Biochemist: The target is PTS sugar transporter subunit IIA from Acidobacteriota: MNGNGLETRLSRILDAECVRLGFRAATPDDAVERLLGPVLIREGFPPEAAASALEAIRNRERAGSTIVGNVALPHARVAGLKRIVASIGLNAEGVFESGPLATRVVLTFASPERATVEHLRFLAQVAQIFRADDVVPALLAAAGSGPGEVLEVLRARERA

The starting binder is a nanobody: EVQLVESGGGLVQPGGSLRLSCAASGFTFSNYNMAWFRQAPGKEREGVSGIGGGYGKTYYADSVKGRFTISSDNAKNTVYLQMNSLRPEDTAVYYCARVFAFGFPDDLLSLAQYWGKGTLVTVSS

Predicted structure:
């Protein structure tokens, strides 16, 4: 846990239920809703609050898309969260089509509204994990062995 | 190995112009976003401008809009910053970076993945 008690390590925030293999969505917005919506409900959000949180993420993506190469990182700070929550969807054949390249990894997350430092630290960690050209191939290879192996790849790269 | 090498800094009078270059290697340039940052003495590093790899989408901080122009040459794996109407307040070390995304100023520094060494720009009479 960091100084405010919030976990910011990606491999600790994701659990096996939040690693979705062979995941496919119709659009980037559909991917966010289907990946993170159930997590928000599990965190105790009423349906209207979960919908508002998902809208905040969509609005952030419209303001500055995070779809780059084979990866998307839709995210926002949202009211009502007590910790950072995340979900990842993977598909070697593509989660969705959004340009000349298929998006093969969607990592979506939401942070507590007041946890600006923790949010930015977490975002920096995620950007560093995905900086290397081999990270997506490594994640897709690990997906063949299951969610635990995906988490191991992420853990190995959290400090790289 | 990713490398980013800035050049073109120097001393210039207020109202003058400089063109910065950033030569990139070790990655597929057109698949990534690039940005210029700057850090004045005693201040935090701040985003200046960004450009999408092959597609020309651009971002400018409010303090430089209309004076600075970012561009790229994919054949040379090079990003440029044309700086016109320079002011003493533009004095800083300018850094080239590869960034995951841009267009949202509060997150831009966190999204930087690789950095150049910087090039000094001094605007003084």
């Amino acid at each position: 846990m960091n100084g405010n008690g919030l976990e910011t390590r990606l491999s600790r925030i994701l659990d096996a239920e939040c690693v979705r293999l062979g995941f496919r969505a119709a659009t980037p917005d559909d991917a966010v809703e289907r990946l993170l919506g159930p997590v928000l409900i599990r965190e105790g959000f009423p349906p209207e609050a979960a919908a508002s949180a998902l809208e905040a993420i969509r609005n952030r993506e419209r303001a500055g898309s995070t779809i780059v190469g084979n990866v998307a990182l839709p995210h926002a700070r949202v009211a009502g969260l007590k910790r950072i929550v995340a979900s990842i969807g993977l598909n070697a054949e593509g989660v969705f089509e959004s340009g000349p390249l298929a998006t093969r990894v969607v990592l979506t997350f939401a942070s507590p509204e007041r946890a600006t430092v923790e949010h930015l630290r977490f975002l920096a960690q995620v950007a560093q994990i995905f900086r290397a050209d081999d990270v997506v191939p490594a994640l897709l290879a690990a997906a063949g062995s299951g969610p635990g192996e995906v988490l191991e790849v992420l853990r190995a790269r959290e400090r790289a | 190995e990713v490398q980013l090498v800035e050049s073109g800094g120097g001393l210039v009078q207020p109202g003058g112009s400089l063109r910065l270059s950033c030569a990139a290697s070790g990655f597929t340039f057109s698949n990534y976003n690039m940005a210029w940052f700057r850090q004045a003495p005693g201040k935090e590093r701040e985003g200046v401008s960004g450009i999408g790899g092959g597609y020309g989408k651009t971002y400018y901080a409010d303090s430089v809009k209309g004076r600075f122009t970012i561009s790229s040459d994919n054949a040379k794996n090079t990003v440029y910053l044309q700086m016109n109407s320079l002011r003493p307040e533009d004095t800083a070390v300018y850094y080239c970076a590869r960034v995951f995304a841009f267009g949202f100023p509060d997150d831009l520094l966190s999204l930087a993945q690789y950095w150049g060494k910087g090039t000094l720009v001094t605007v003084s009479s």

Where do they meet?

Structural biologist: Mostly at the nanobody's CDR3 loop, which lies against the target's Arg60, His75, the Val68 loop and the helix from Leu120 to Arg131. Numbering runs sequentially along each chain. All structures and binding effects here are computed, not measured.

Biochemist: The starting design is our incumbent, the best so far. How would glycine in place of Gln113 and phenylalanine in place of Tyr114 change the interaction?

Structural biologist: They are predicted to weaken it greatly. Both original residues rest against the target's Arg131, and Gln113 hydrogen-bonds to its Ala127 backbone. Losing an amide and a hydroxyl may loosen this edge, but the variant has no reliable placement to inspect.

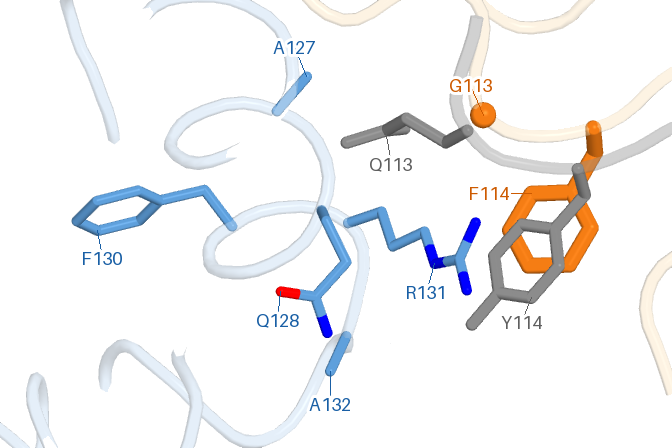
Gly113 and Phe114 near target Ala127 and Arg131, with old side chains gray, new ones orange and target residues blue. Dashes in these pictures mark polar contacts in a single prediction; a bond that most other predictions lack is treated as absent in the text.

Biochemist: Is tyrosine in place of Phe27, with leucine in place of Gly103, worth pursuing?

Structural biologist: No, predicted binding is far worse. Phe27 only grazes target Asp133, and Gly103 target Ala63. With no trustworthy pose afterward, the contacts leave the loss unexplained.

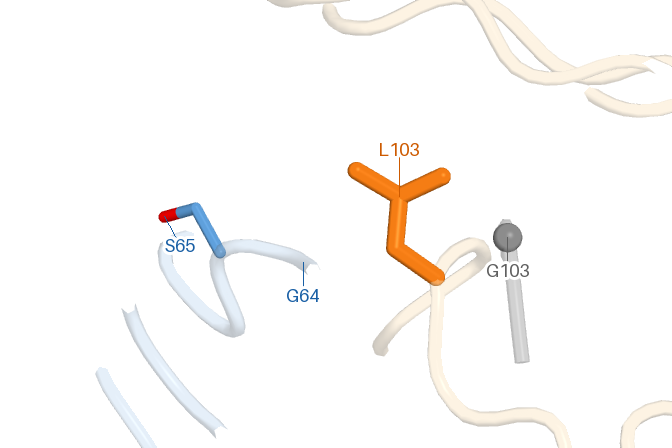
Leucine in place of Gly103, near target Gly64 and Ser65.

Biochemist: Do tyrosine in place of Asp107, glycine in place of Leu111 and tyrosine in place of Gln113 do anything to binding?

Structural biologist: Yes, they weaken it sharply in the prediction. Asp107 forms a salt bridge with target Arg60 and a hydrogen bond with target His75, while Leu111 covers target Leu123. Removing that charge, that hydrophobic cover and Gln113's amide could all hurt, though the new pose is uncertain.

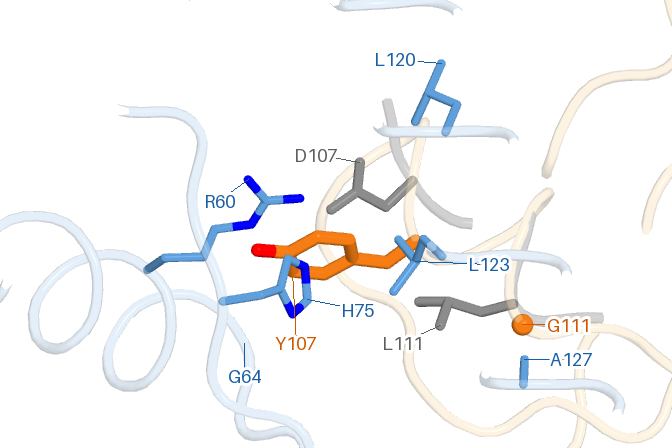
Tyr107 and Gly111, laid onto the earlier pose, near target Arg60, His75 and Leu123.

Biochemist: How would serine in place of Asn31 and leucine in place of Phe100 change things?

Structural biologist: They should strengthen binding greatly, and this design becomes the incumbent on that prediction. Phe100 lies on the target's Val68, Val71 and Leu73; in a shifted pose, leucine trades Val68 for Val126, Ala127 and Phe130. It may fit between loop and helix better than a flat ring. The binder's Arg98 also gains a salt bridge to target Asp133. Ser31 merely brushes the target, but its share cannot be separated.

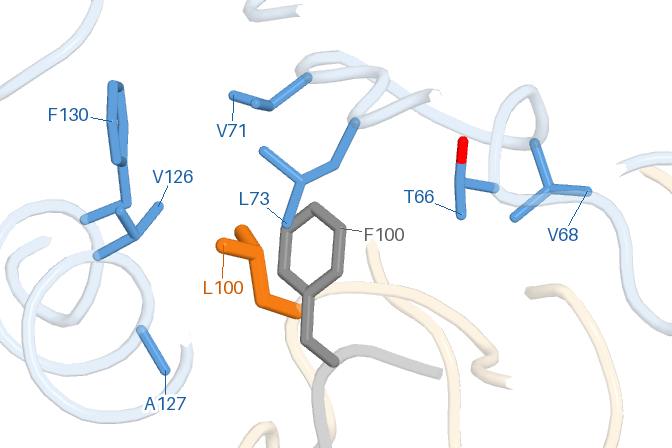
Leucine in place of Phe100, among target Val71, Leu73, Val126 and Phe130.

Biochemist: Is leucine in place of both Phe27 and Ser110 worth pursuing?

Structural biologist: No, modelled binding is much worse. Position 27 loses its faint contact, and position 110 moves from target Ala124 to Leu120. The binder's Phe104 and Gln113 also lose some packing, so the larger residue at 110 may displace CDR3.

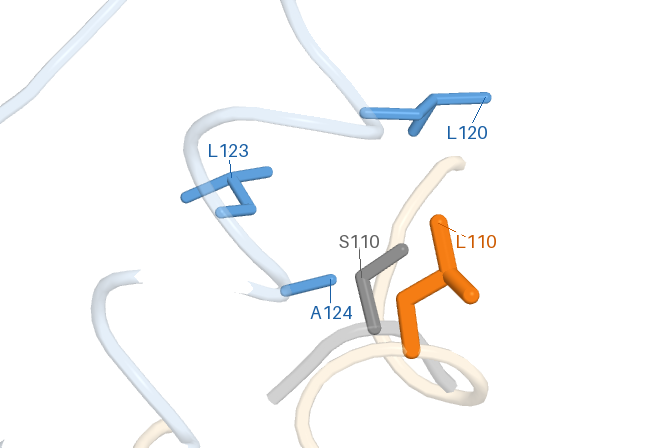
Leucine in place of Ser110, beside target Leu120, Leu123 and Ala124.

Biochemist: Do arginine in place of Gly103 and valine in place of Phe104 affect binding at all?

Structural biologist: Yes, predicted binding falls steeply. Arg103 hydrogen-bonds to the backbone of target Arg60, but brings two positive charges together, which probably outweighs that bond. Valine also gives up Phe104's packing against target Arg60 and Ala63.

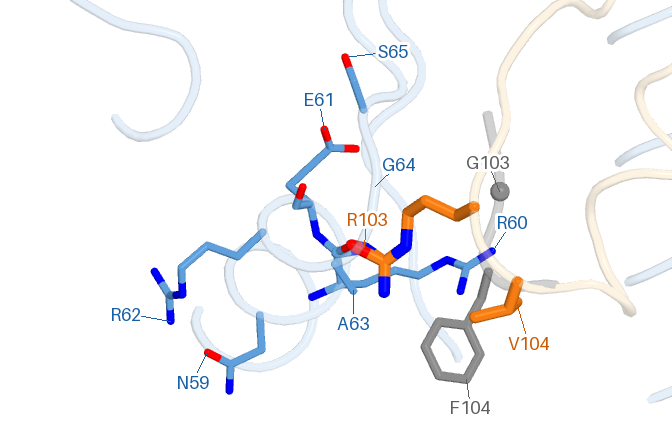
Arg103 and Val104 beside target Arg60, Glu61, Ala63 and Gly64.

Biochemist: How would valine in place of Arg98, isoleucine in place of Phe104 and valine in place of Leu111 alter the interaction?

Structural biologist: They are expected to weaken it severely. No dependable pose emerges, but valine cannot reproduce Arg98's bonds to target Asp133 and the Arg131 backbone. The smaller residues at 104 and 111 may also cover less surface.

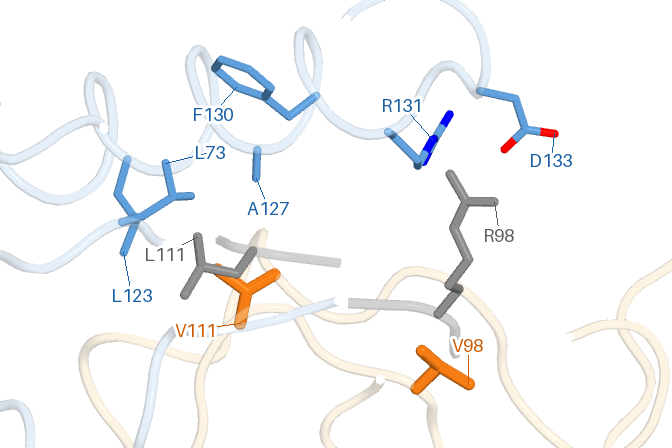
Val98 and Val111 with target Leu123, Arg131 and Asp133.

Biochemist: Is a design with tryptophan in place of Tyr59 and isoleucine in place of both Leu100 and Phe102 worth pursuing?

Structural biologist: No, it is predicted to bind worse. Ile100 keeps most of leucine's partners but loses target Val71, perhaps because it branches nearer the backbone. Position 102 still only skims the target, and neither residue at 59 makes lasting contact.

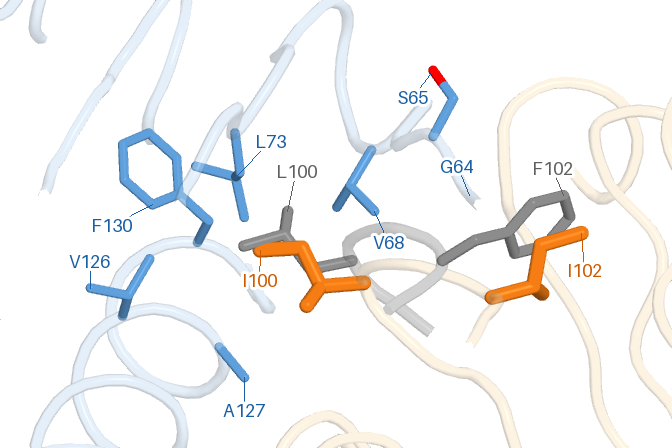
Ile100 and Ile102 near target Gly64, Ser65, Leu73 and Phe130.

Biochemist: Do glutamate in place of Asp107 and alanine in place of Ser110 do anything?

Structural biologist: Yes, they strengthen predicted binding, giving a new incumbent. Glutamate keeps the salt bridge to the target's Arg60 and hydrogen bonds to its His75 and His119, and now also packs against His75, plausibly through its extra length. Alanine still meets target Ala124, suggesting serine's hydroxyl is dispensable. Elsewhere, the binder's Tyr55 reaches target Val68.

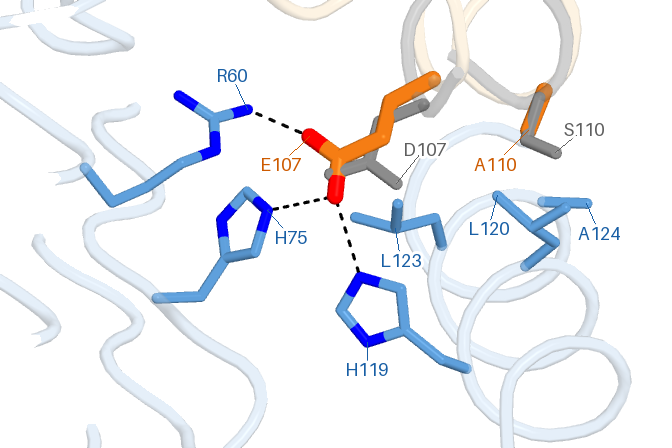
Glu107 and Ala110 with target Arg60, His75, His119 and Ala124.

Biochemist: How would tyrosine in place of Gln113 and tryptophan in place of Tyr114 change the interaction?

Structural biologist: The prediction is a large weakening. Tyr113 still leans on target Arg131 but loses glutamine's hydrogen bonds to the target's Ala127 and Phe130 backbone, and Trp114 hardly reaches Arg131. The pose shifts, parting the binder's Tyr32 from target Asp133. This helix end seems to suit an amide better than added bulk.

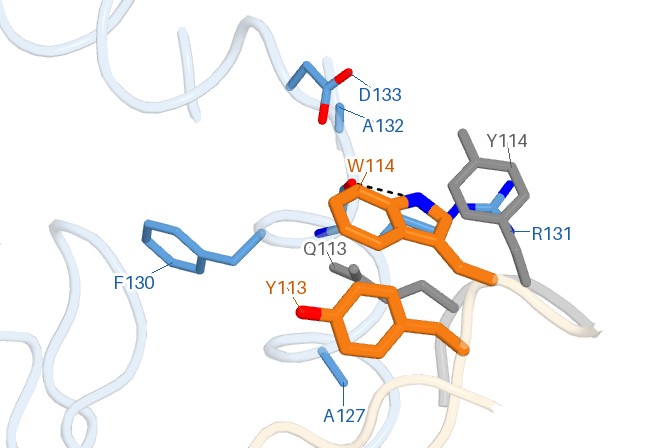
Tyr113 and Trp114 near target Ala127, Phe130 and Arg131.

Biochemist: Are phenylalanine in place of Leu100, glutamine in place of Glu107 and glutamate in place of Leu111 worth taking further?

Structural biologist: No, computed binding is far worse. Phe100 misses target Val126 and Phe130. Neutral Gln107 still bonds to both histidines, but the salt bridge with target Arg60 passes to Glu111, and the pose moves. That relocated charge sits against the target's hydrophobic Leu123, probably a poor exchange.

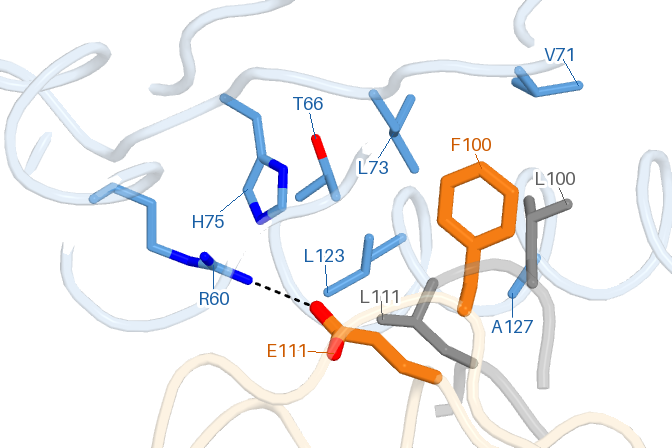
Phe100 and Glu111 with target Arg60, Leu73 and Leu123.

Biochemist: Do proline in place of Ala101 and asparagine in place of Tyr114 matter for binding?

Structural biologist: Yes, they greatly weaken it in the model. Position 101 leaves target Thr66 for Val68 and a backbone hydrogen bond to Arg60, while Asn114 stays on target Arg131. The binder shifts and its Tyr32 again loses target Asp133, possibly because proline reshapes CDR3.

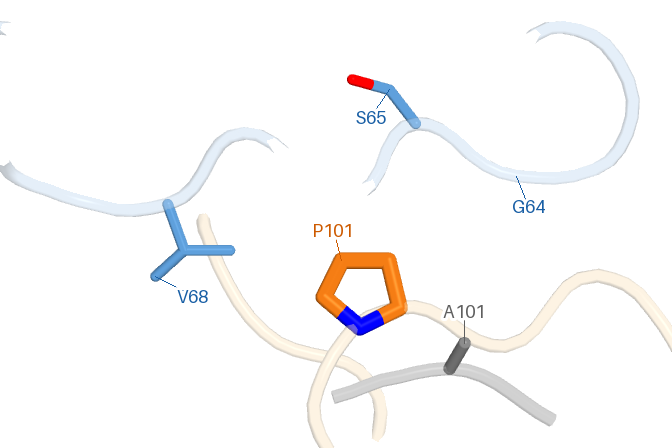
Proline in place of Ala101 near target Gly64, Ser65 and Val68, with the old binder laid onto the new pose.

Biochemist: How would alanine in place of Asn33, proline in place of Phe104 and valine in place of Ala110 change the interaction?

Structural biologist: They are predicted to strengthen it, so this becomes the incumbent. Ala33 keeps target Val68, and position 104 moves from target Arg60 to Ala63. Val110 touches target Leu123 as well as Ala124, apparently adding hydrophobic surface without leucine's length. CDR2 also rearranges its contacts, with Gly54 bonding backbone to backbone with target Ile67. No single replacement can claim the gain.

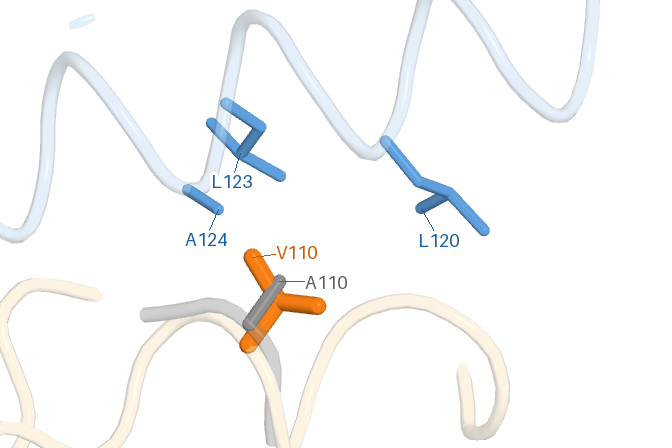
Valine in place of Ala110, beside target Leu120, Leu123 and Ala124.

Biochemist: Is glutamine in place of Phe102, with phenylalanine in place of Pro104, worth pursuing?

Structural biologist: No, expected binding is worse. Phe102's backbone hydrogen-bonds to target Arg60 and Ser65, whereas Gln102 simply rests on target Val68. Phe104 regains Arg60, but the Gly54 backbone bond disappears. The added packing apparently cannot repay those bonds.

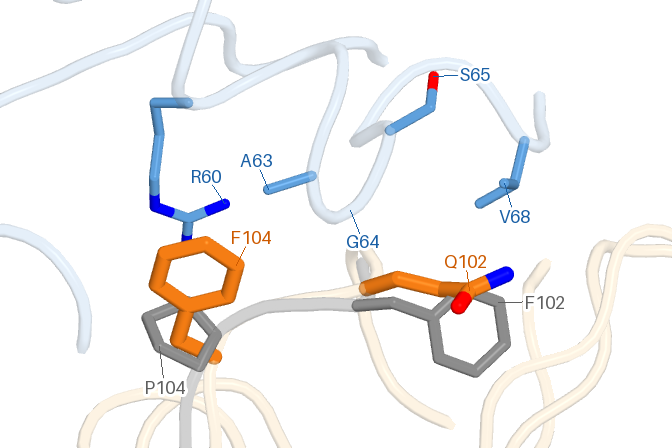
Gln102 and Phe104 near target Arg60, Ala63, Ser65 and Val68.

Biochemist: Do aspartate in place of Tyr59, arginine in place of Gly103 and isoleucine in place of Leu111 do anything to binding?

Structural biologist: Yes, predicted binding drops sharply. Asp59 loses tyrosine's hold on target Gly64 and Ser65, and Ile111 only brushes target Leu123. Arg103 again approaches target Arg60, suggesting the same repulsion as before.

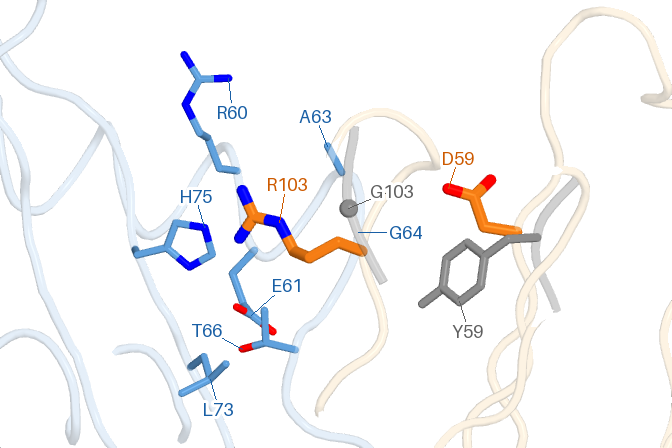
Arg103 and Asp59 with target Arg60, Gly64 and Thr66.

Biochemist: Which design comes out best?

Structural biologist: The one carrying Ser31, Ala33, Leu100, Pro104, Glu107 and Val110, predicted to bind far better than the start, with a confidently modelled interface: EVQLVESGGGLVQPGGSLRLSCAASGFTFSSYAMAWFRQAPGKEREGVSGIGGGYGKTYYADSVKGRFTISSDNAKNTVYLQMNSLRPEDTAVYYCARVLAFGPPDELLVLAQYWGKGTLVTVSS

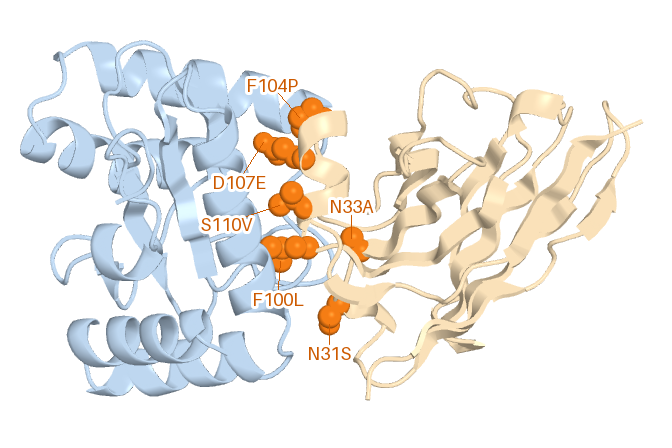
The final complex, target pale blue and binder pale orange, with side chains that differ from the start as orange spheres.

Biochemist: So what does this target want from a binder?

Structural biologist: The predictions favor an aliphatic centre: leucine at 100 against the target's Leu73, Val126 and Phe130, and valine at 110 with leucine at 111 over its Leu123. Polar anchors flank that centre. Glutamate at 107 meets the target's Arg60, His75 and His119, while the binder's Arg98 and Tyr32 hold target Asp133, and its Gln113 and Tyr114 grip the helix end around target Arg131. Along the target's Ala63 to Ile67 stretch, they favor the binder's Pro104, Tyr59 and backbone bonds from Gly54 and Phe102.

Because the replacements come in groups, each preference is an inference. The predictions argue against positive charge at 103, leucine at 110, extra aromatic bulk at 100 or 113, and removing the charges at 98 and 107.